# Mutations in a minibinder against a bacterial thioredoxin-like protein

The target was a bacterial thioredoxin-like fold domain-containing protein.

Target sequence: MKLEILGTGCVKCRTLEENTRKAADSLGMPYELEKVCEIAEIVKRGVIMTPALMVDGKVKSMGKVLTPAEITTILSDGGGHQTKGGGCE

Starting binder sequence: SALMKFRRNLELLKRVKSNLVKRAAASAMIDLAEEIEMHSRAKRELRRIIRKLKKIRKEAAKRPPSERKLRRLIRKTEKLFNKVEANN

Modelled complex:
């Protein structure tokens, strides 16, 4: 499962990352998490509002900080698409 | 620092031609401004900055956007942020 956190490293971005790790860990699913920090790369992924969460190449949320419960629901409904991504940190 | 990240995105906003990039940069800057506001003496200036960034995002989404209005909003945003930088 590929998880991408899109954002510039603000407090909201860090909170979304933490909540995403909590949700994925609680489900016991193997995952890779990457952070995308460059605005140009964020826009290439179809995202214009940060922070954003992508799961297996699909945008699941943008412009809000999801709670661990909301992310758990999203990951439980997930499809099996994967995309490659780069880290920004 | 959030101040340095805000400045970096402001410089990007001033030079980019892409309205999608303008919208994304403005969104990131709103988040950074909210973070700065929590710890800054310049709260009034930052709240005004956030309002202008929301207007930039809205205007950049129009078809077509007013380039003149965007330039004015960006200039006013920078003027306010210069005050924030001077007071920190």
């Amino acid at each position: 499962m590929k998880l991408e956190i899109l954002g510039t490293g603000c407090v909201k971005c860090r909170t979304l990352e933490e909540n995403t790790r909590k949700a994925a860990d609680s489900l016991g699913m193997p995952y890779e998490l990457e952070k995308v920090c460059e605005i140009a790369e964020i826009v290439k992924r179809g995202v214009i509002m940060t922070p954003a969460l992508m799961v297996d190449g699909k945008v699941k949320s943008m412009g809000k900080v999801l709670t661990p419960a909301e992310i758990t629901t999203i990951l439980s409904d997930g499809g099996g698409h994967q995309t490659k991504g780069g880290g920004c940190e | 620092s959030a101040l340095m990240k805000f400045r970096r995105n402001l410089e990007l906003l001033k030079r980019v031609k892409s309205n999608l990039v303008k919208r994304a940069a403005a969104s990131a800057m709103i988040d950074l401004a909210e973070e700065i506001e929590m710890h800054s003496r310049a709260k009034r200036e930052l709240r005004r900055i956030i309002r202008k960034l929301k207007k930039i995002r809205k205007e950049a989404a129009k078809r077509p956007p007013s380039e003149r209005k965007l330039r004015r909003l960006i200039r006013k945003t920078e003027k306010l942020f210069n005050k924030v930088e001077a007071n920190n």

All structures and binding effects below were computed rather than measured, and they could be mistaken.

## 1. A28N

A28N was predicted to hurt binding severely. In the parent, the best design so far, A28 sat on the binder's second helix and lightly touched target T8, I39 and T50. The mutant could not be placed on the target with confidence. The larger, polar asparagine may not have fitted a space that suited a methyl group.

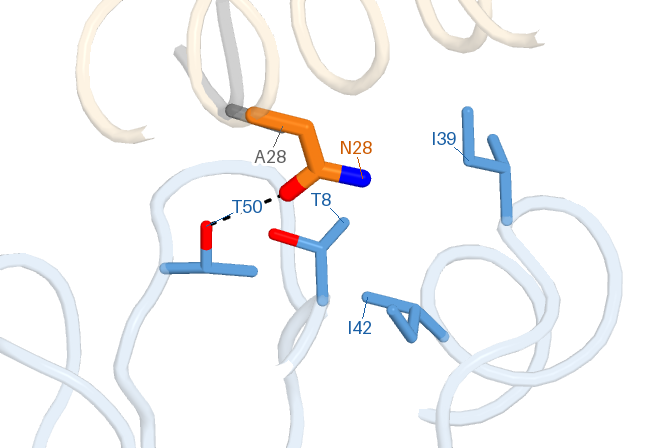
A28N near target T8, I39, I42 and T50, with the old side chain in gray, the new one in orange and target residues in blue. These views use one predicted model apiece and draw its polar contacts as dashes; the text follows the consensus of the predictions, so the two can differ.

## 2. L20Y

L20Y made the binder bind worse in the prediction. L20, on the second helix, had packed against I48 in a target loop, whereas the tyrosine variant had no reliable bound arrangement. A rigid aromatic ring may have been harder to accommodate there than an aliphatic chain.

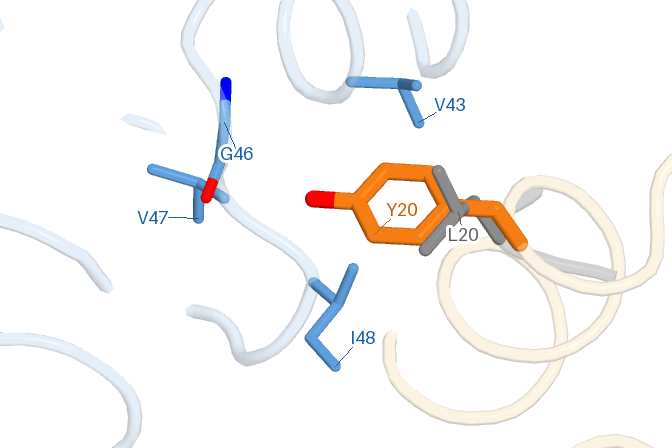
L20Y beside target V43, G46, V47 and I48.

## 3. D31E and E35Q

The predicted effect of D31E with E35Q, judged against the parent, was a large reduction in binding. Both sites lay on the second helix. D31 had packed on target C10 and formed a salt bridge with target K12. E35 had packed on target V11, hydrogen-bonded to its backbone and formed a salt bridge with target R14. With one acid lengthened and the other neutralized, no dependable complex emerged, and the two effects could not be separated.

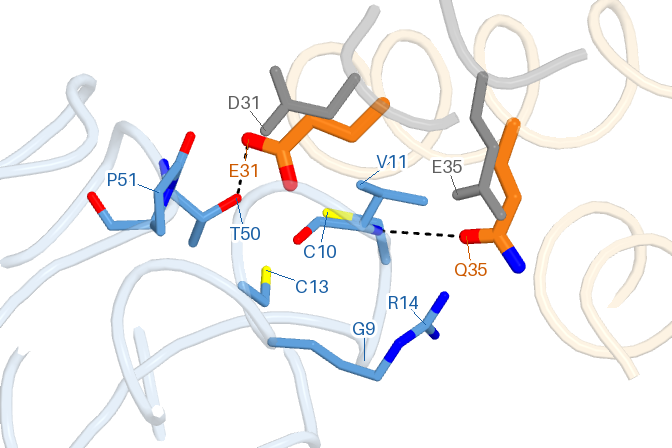
D31E and E35Q with target G9, C10, V11, C13, R14, T50 and P51.

## 4. A28R

A28R appeared in the model to damage binding badly. A long, charged side chain replaced the alanine next to target T8, I39 and T50, and the binder's placement became uncertain. Together with A28N, this suggested little room at position 28, although both replacements also added polarity.

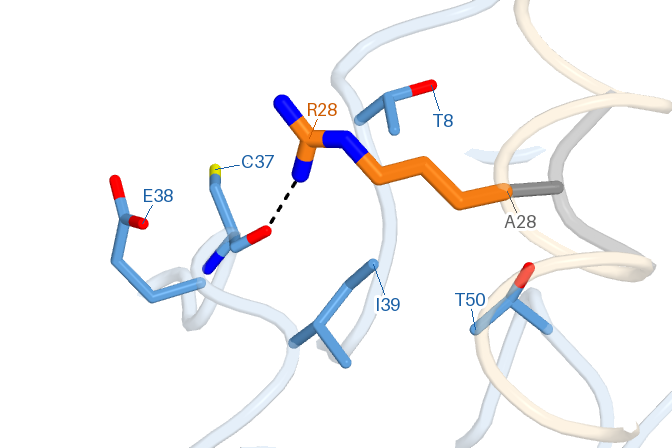
A28R among target T8, C37, E38, I39 and T50.

## 5. S27A

With S27A, the binder was predicted to bind about as well as the parent, which was retained. S27, on the second helix, had hydrogen-bonded to the backbone of target T50. Alanine lacked the hydroxyl and only brushed target I48. The bond probably offered little net gain, as can happen when its partners could equally bond to water.

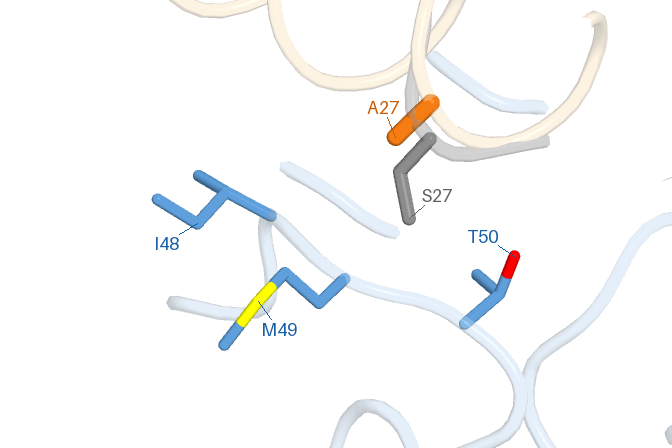
S27A next to target I48, M49 and T50.

## 6. L32F

The computed effect of L32F on binding was neutral, and the mutation was not kept. L32, on the second helix, had grazed target T8 and C10, while phenylalanine packed against T8, G9 and C10. Binder A24 also gained packing on target I39, binder A28 packed on T8, and binder S27 gained a hydrogen bond to the target I48 backbone. The site evidently had room for a ring, but the added contacts brought no predicted benefit.

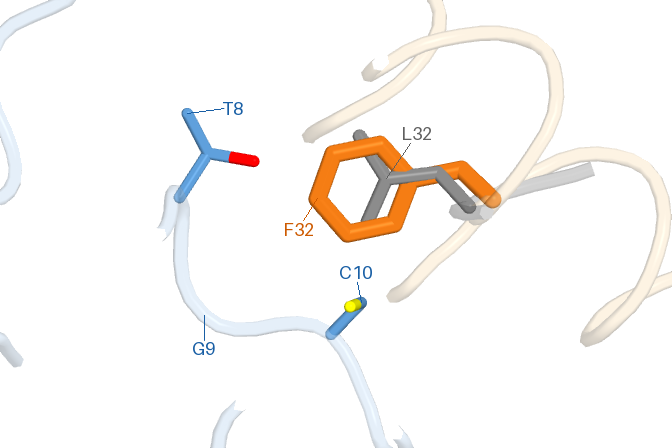
L32F alongside target T8, G9 and C10.

## 7. A25T

A25T seemed not to matter for predicted binding and was not carried forward. Alanine and threonine at this second-helix position both made only marginal contact with target I39. The modest increase in size was apparently tolerated without creating a useful interaction.

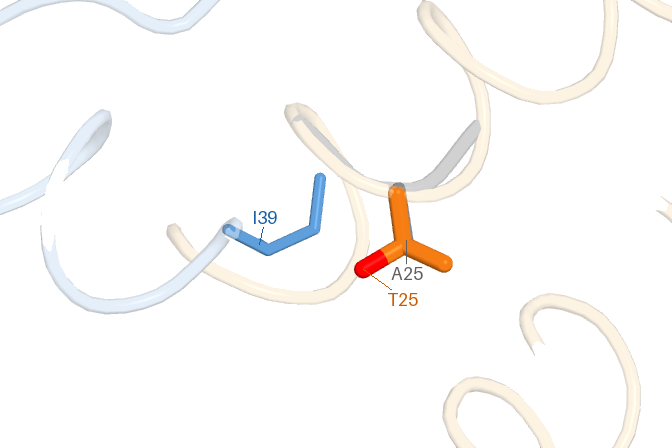
A25T near target I39.

## 8. E35I

E35I was predicted to make the binder bind much worse, and the model gave no trustworthy complex. Isoleucine could in principle have packed on target V11, but its side chain could reproduce neither the glutamate's hydrogen bond to the V11 backbone nor its salt bridge with target R14. The polar interactions therefore seemed to be the main contribution of E35.

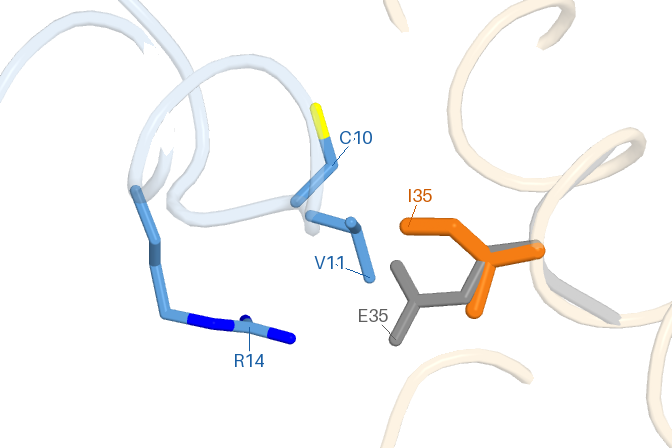
E35I laid onto the parent's pose, with target C10, V11 and R14.

## 9. V21D and D31Y

Relative to the parent, V21D with D31Y caused a large drop in predicted binding. V21, on the second helix, had packed against V43 in a target helix, and D31 had engaged target C10 and K12. The variant had no well-defined position on the target. A charge against a hydrophobic surface or a bulky ring in place of a short acid could each have been responsible.

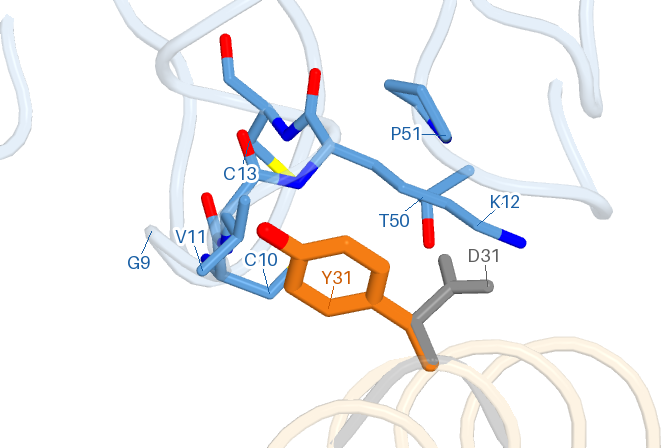
D31Y laid onto the parent's pose, with target G9, C10, V11, K12, C13, T50 and P51.

## 10. D31Q

D31Q seemed to hurt binding in the prediction, and the binding mode became unclear. Glutamine removed the charge that had paired with target K12 and lengthened the side chain beside target C10 by one methylene. This trial alone could not distinguish charge from length, although the earlier D31E and D31Y variants had also enlarged this residue.

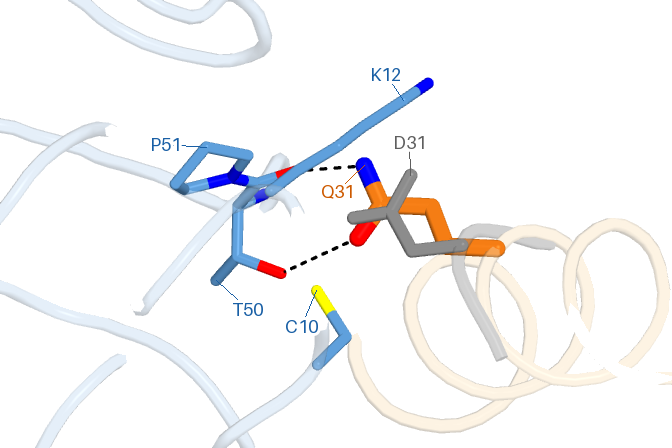
D31Q with target C10, K12, T50 and P51.

## 11. L32M and E35K

L32M and E35K together made the binder bind far worse in the model, with no credible bound structure. L32 had only skimmed target T8 and C10, whereas E35 had engaged target V11 and R14. Lysine would bring a positive charge toward R14, making it the likelier cause given the tolerance of L32F, but neither mutation was tested alone.

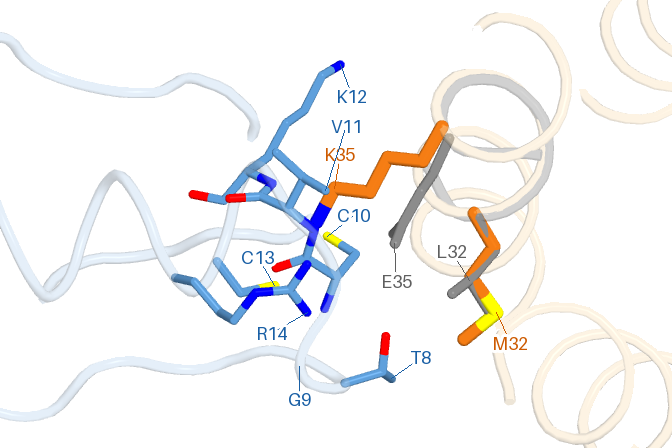
E35K and L32M laid onto the parent's pose, with target T8, G9, C10, V11, K12, C13 and R14.

## 12. L20R and R23M

The predicted effect of L20R with R23M was an improvement over the parent, and the double mutant became the new parent. On the second helix, R20 retained the packing that leucine had made on target I48, presumably through its aliphatic stem. M23 also packed on I48, which R23 had only lightly touched. Fuller coverage of this hydrophobic residue by flexible chains may explain the gain, though neither mutation could be credited individually.

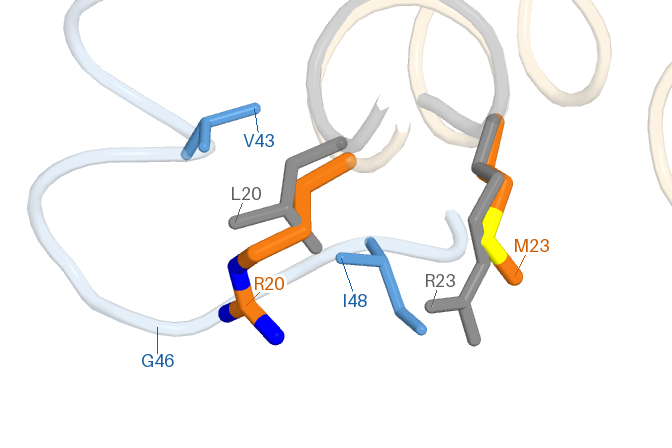
L20R and R23M beside target V43, G46 and I48.

## 13. D31N

D31N was predicted to help binding greatly and was carried forward. Asparagine kept the aspartate's packing on target C10 and K12, replaced the salt bridge to K12 with a hydrogen bond, and added hydrogen bonds to the side chain and backbone of target T50. Elsewhere, binder K5 lost a hydrogen bond to the target T8 backbone.

Unlike a carboxylate, an amide can donate hydrogen bonds as well as accept them, which probably suited T50. Glutamine had offered the same group on a longer chain and lowered predicted binding, so the site appeared to need a short residue more than a charged one.

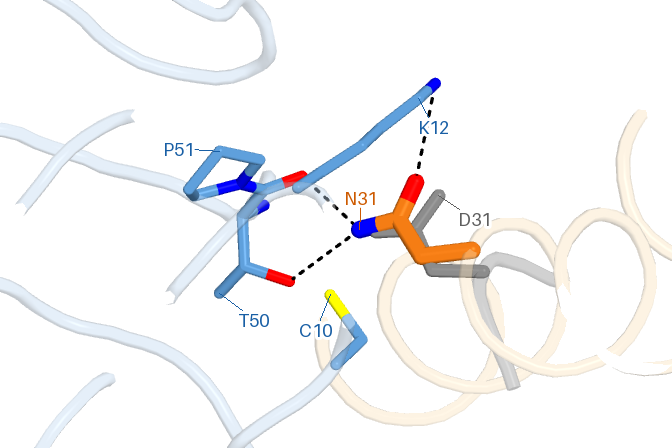
D31N with target C10, K12, T50 and P51.

## 14. A2F

With A2F, the binder was expected to bind worse, so the mutation was dropped. Neither residue at this position, at the start of the first helix, made persistent contact with the target. The salt bridge between binder E35 and target R14 disappeared, but the contacts did not explain how A2F caused this.

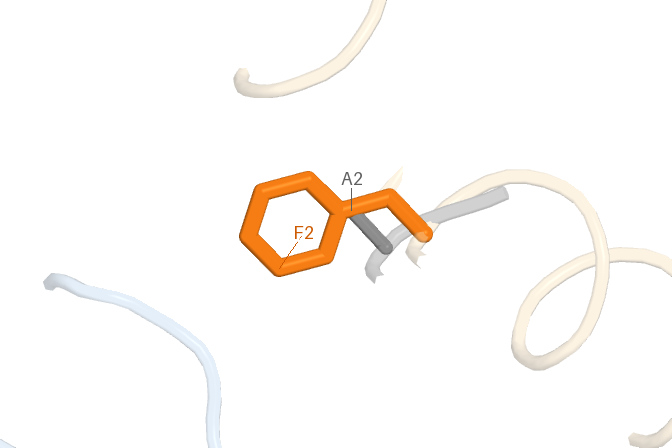
A2F, with no target residue close enough to be drawn.

## 15. A42S

Against the parent, the modelled effect of A42S on binding was neutral, and alanine was retained. The position lay in a binder loop and had no stable target contact before or after, so the added hydroxyl presumably found no partner on the target.

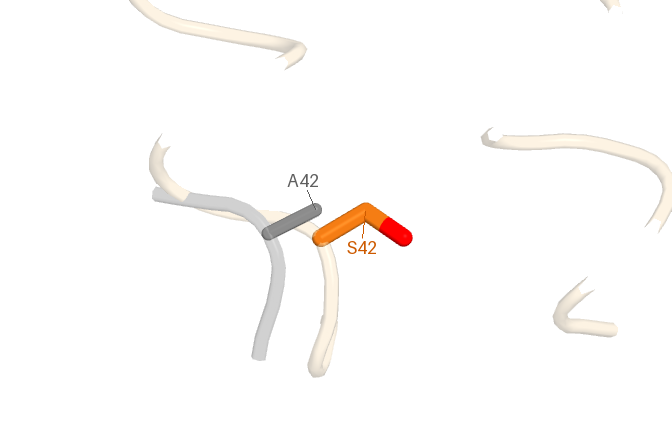
A42S, with no target residue near enough to be shown.

## 16. A25I

A25I appeared to weaken predicted binding sharply. Isoleucine packed on target I39, which alanine had only grazed. However, L12 on the binder's first helix lost its own packing on I39, and binder E35 lost its salt bridge with target R14. Since threonine had been tolerated, the larger isoleucine probably exceeded the available space and shifted the binder.

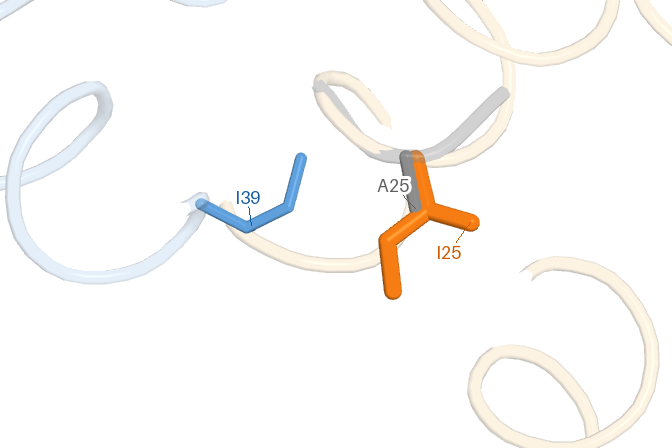
A25I against target I39.

## 17. E35N

E35N made the binder bind worse in the computed comparison. Asparagine still packed on target V11 but lost the hydrogen bond to its backbone and the salt bridge with target R14. Binder K5 also lost a hydrogen bond to the target G9 backbone and no longer lay near the like charge of R14. The amide favored at position 31 thus appeared too short here, and it lacked the charge to pair with arginine.

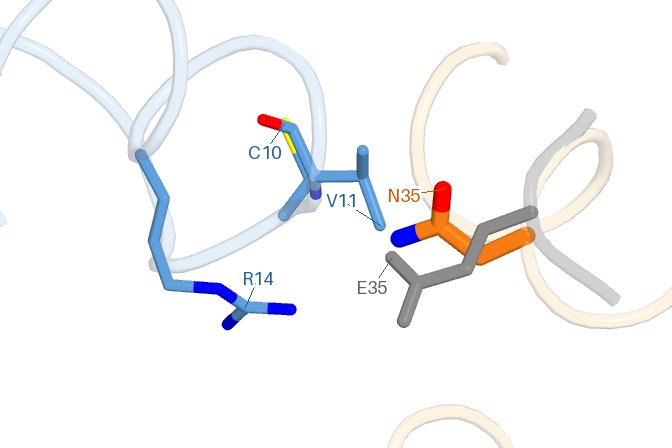
E35N near target C10, V11 and R14.

## 18. E67L

The predicted effect of E67L on binding was negligible, and the parent was unchanged. The site lay on the binder's fourth helix, where neither glutamate nor leucine made lasting contact with the target. Exchanging a charge for a hydrophobic group there apparently left the interface undisturbed.

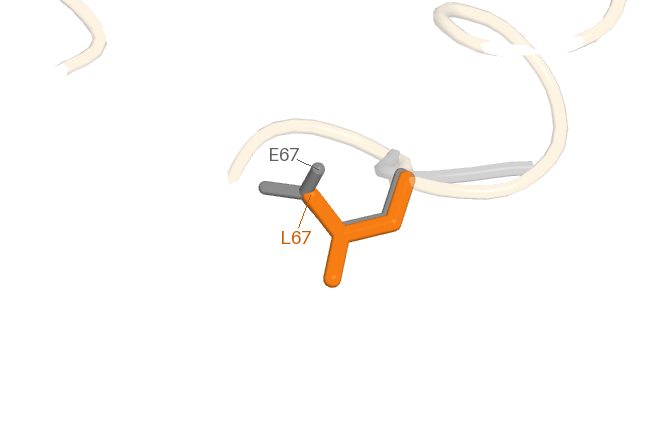
E67L, with no target residue within drawing range.

## 19. L32E

L32E seemed to help binding in the prediction and was kept. Leucine had made only slight contact with target T8 and C10, whereas glutamate formed a hydrogen bond with T8. Binder A28 lost its packing on T8. Because the extra packing of phenylalanine had been neutral, the threonine hydroxyl seemed better served by a polar partner than by more hydrophobic surface.

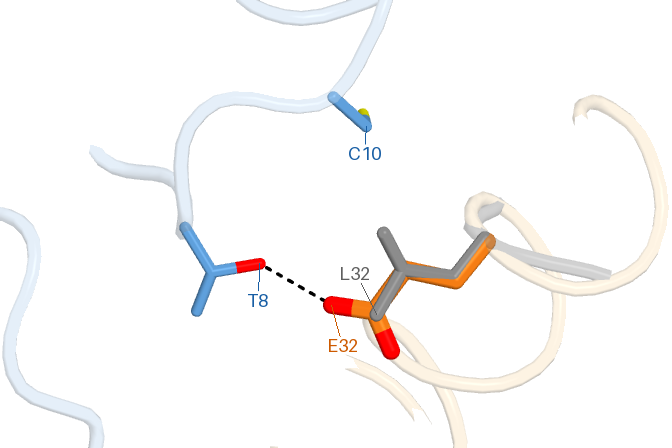
L32E beside target T8 and C10.

## Final design and target preferences

The best design carried L20R, R23M, D31N and L32E. It was predicted to bind far better than the starting design, and its interface was modelled with confidence.

Final binder sequence: SALMKFRRNLELLKRVKSNRVKMAAASAMINEAEEIEMHSRAKRELRRIIRKLKKIRKEAAKRPPSERKLRRLIRKTEKLFNKVEANN

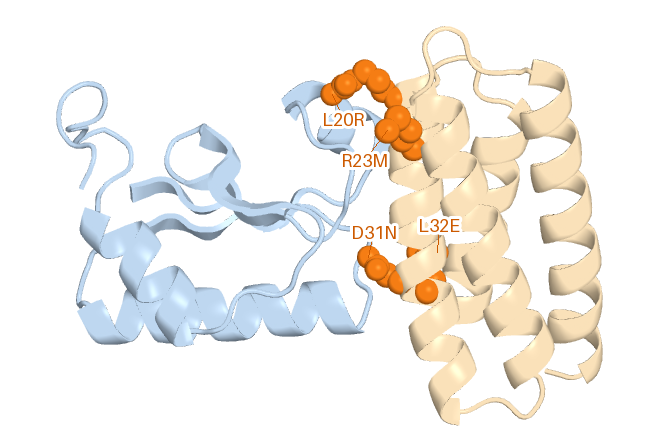
The final complex, with the target in pale blue, the binder in pale orange and the side chains that differ from the start as orange spheres.

The predictions favored a binder whose second helix spanned a hydrophobic patch and a polar site on the target. At the patch, binder R20, M23 and A24 covered target I48, V21 packed on target V43, and L12 from the first helix packed on target I39. Aliphatic surface appeared to suit this region, with flexible chains at positions 20 and 23.

At the polar site, the predictions favored a short amide at binder position 31 to hydrogen-bond with target K12 and T50, and a hydrogen-bond acceptor at 32 for target T8. Glutamate was preferred at 35, where it reached both the target V11 backbone and R14. Binder E34 formed a salt bridge with target K12 but was never varied, and the hydroxyl of binder S27 appeared dispensable.

The predictions disfavored large or polar replacements for binder A28, a residue as large as isoleucine at 25, tyrosine at 20 and longer side chains at 31. Every variant that replaced E35 also had lower predicted binding. Added hydrophobic contact was not sufficient by itself, and mutations away from the interface brought no predicted gain.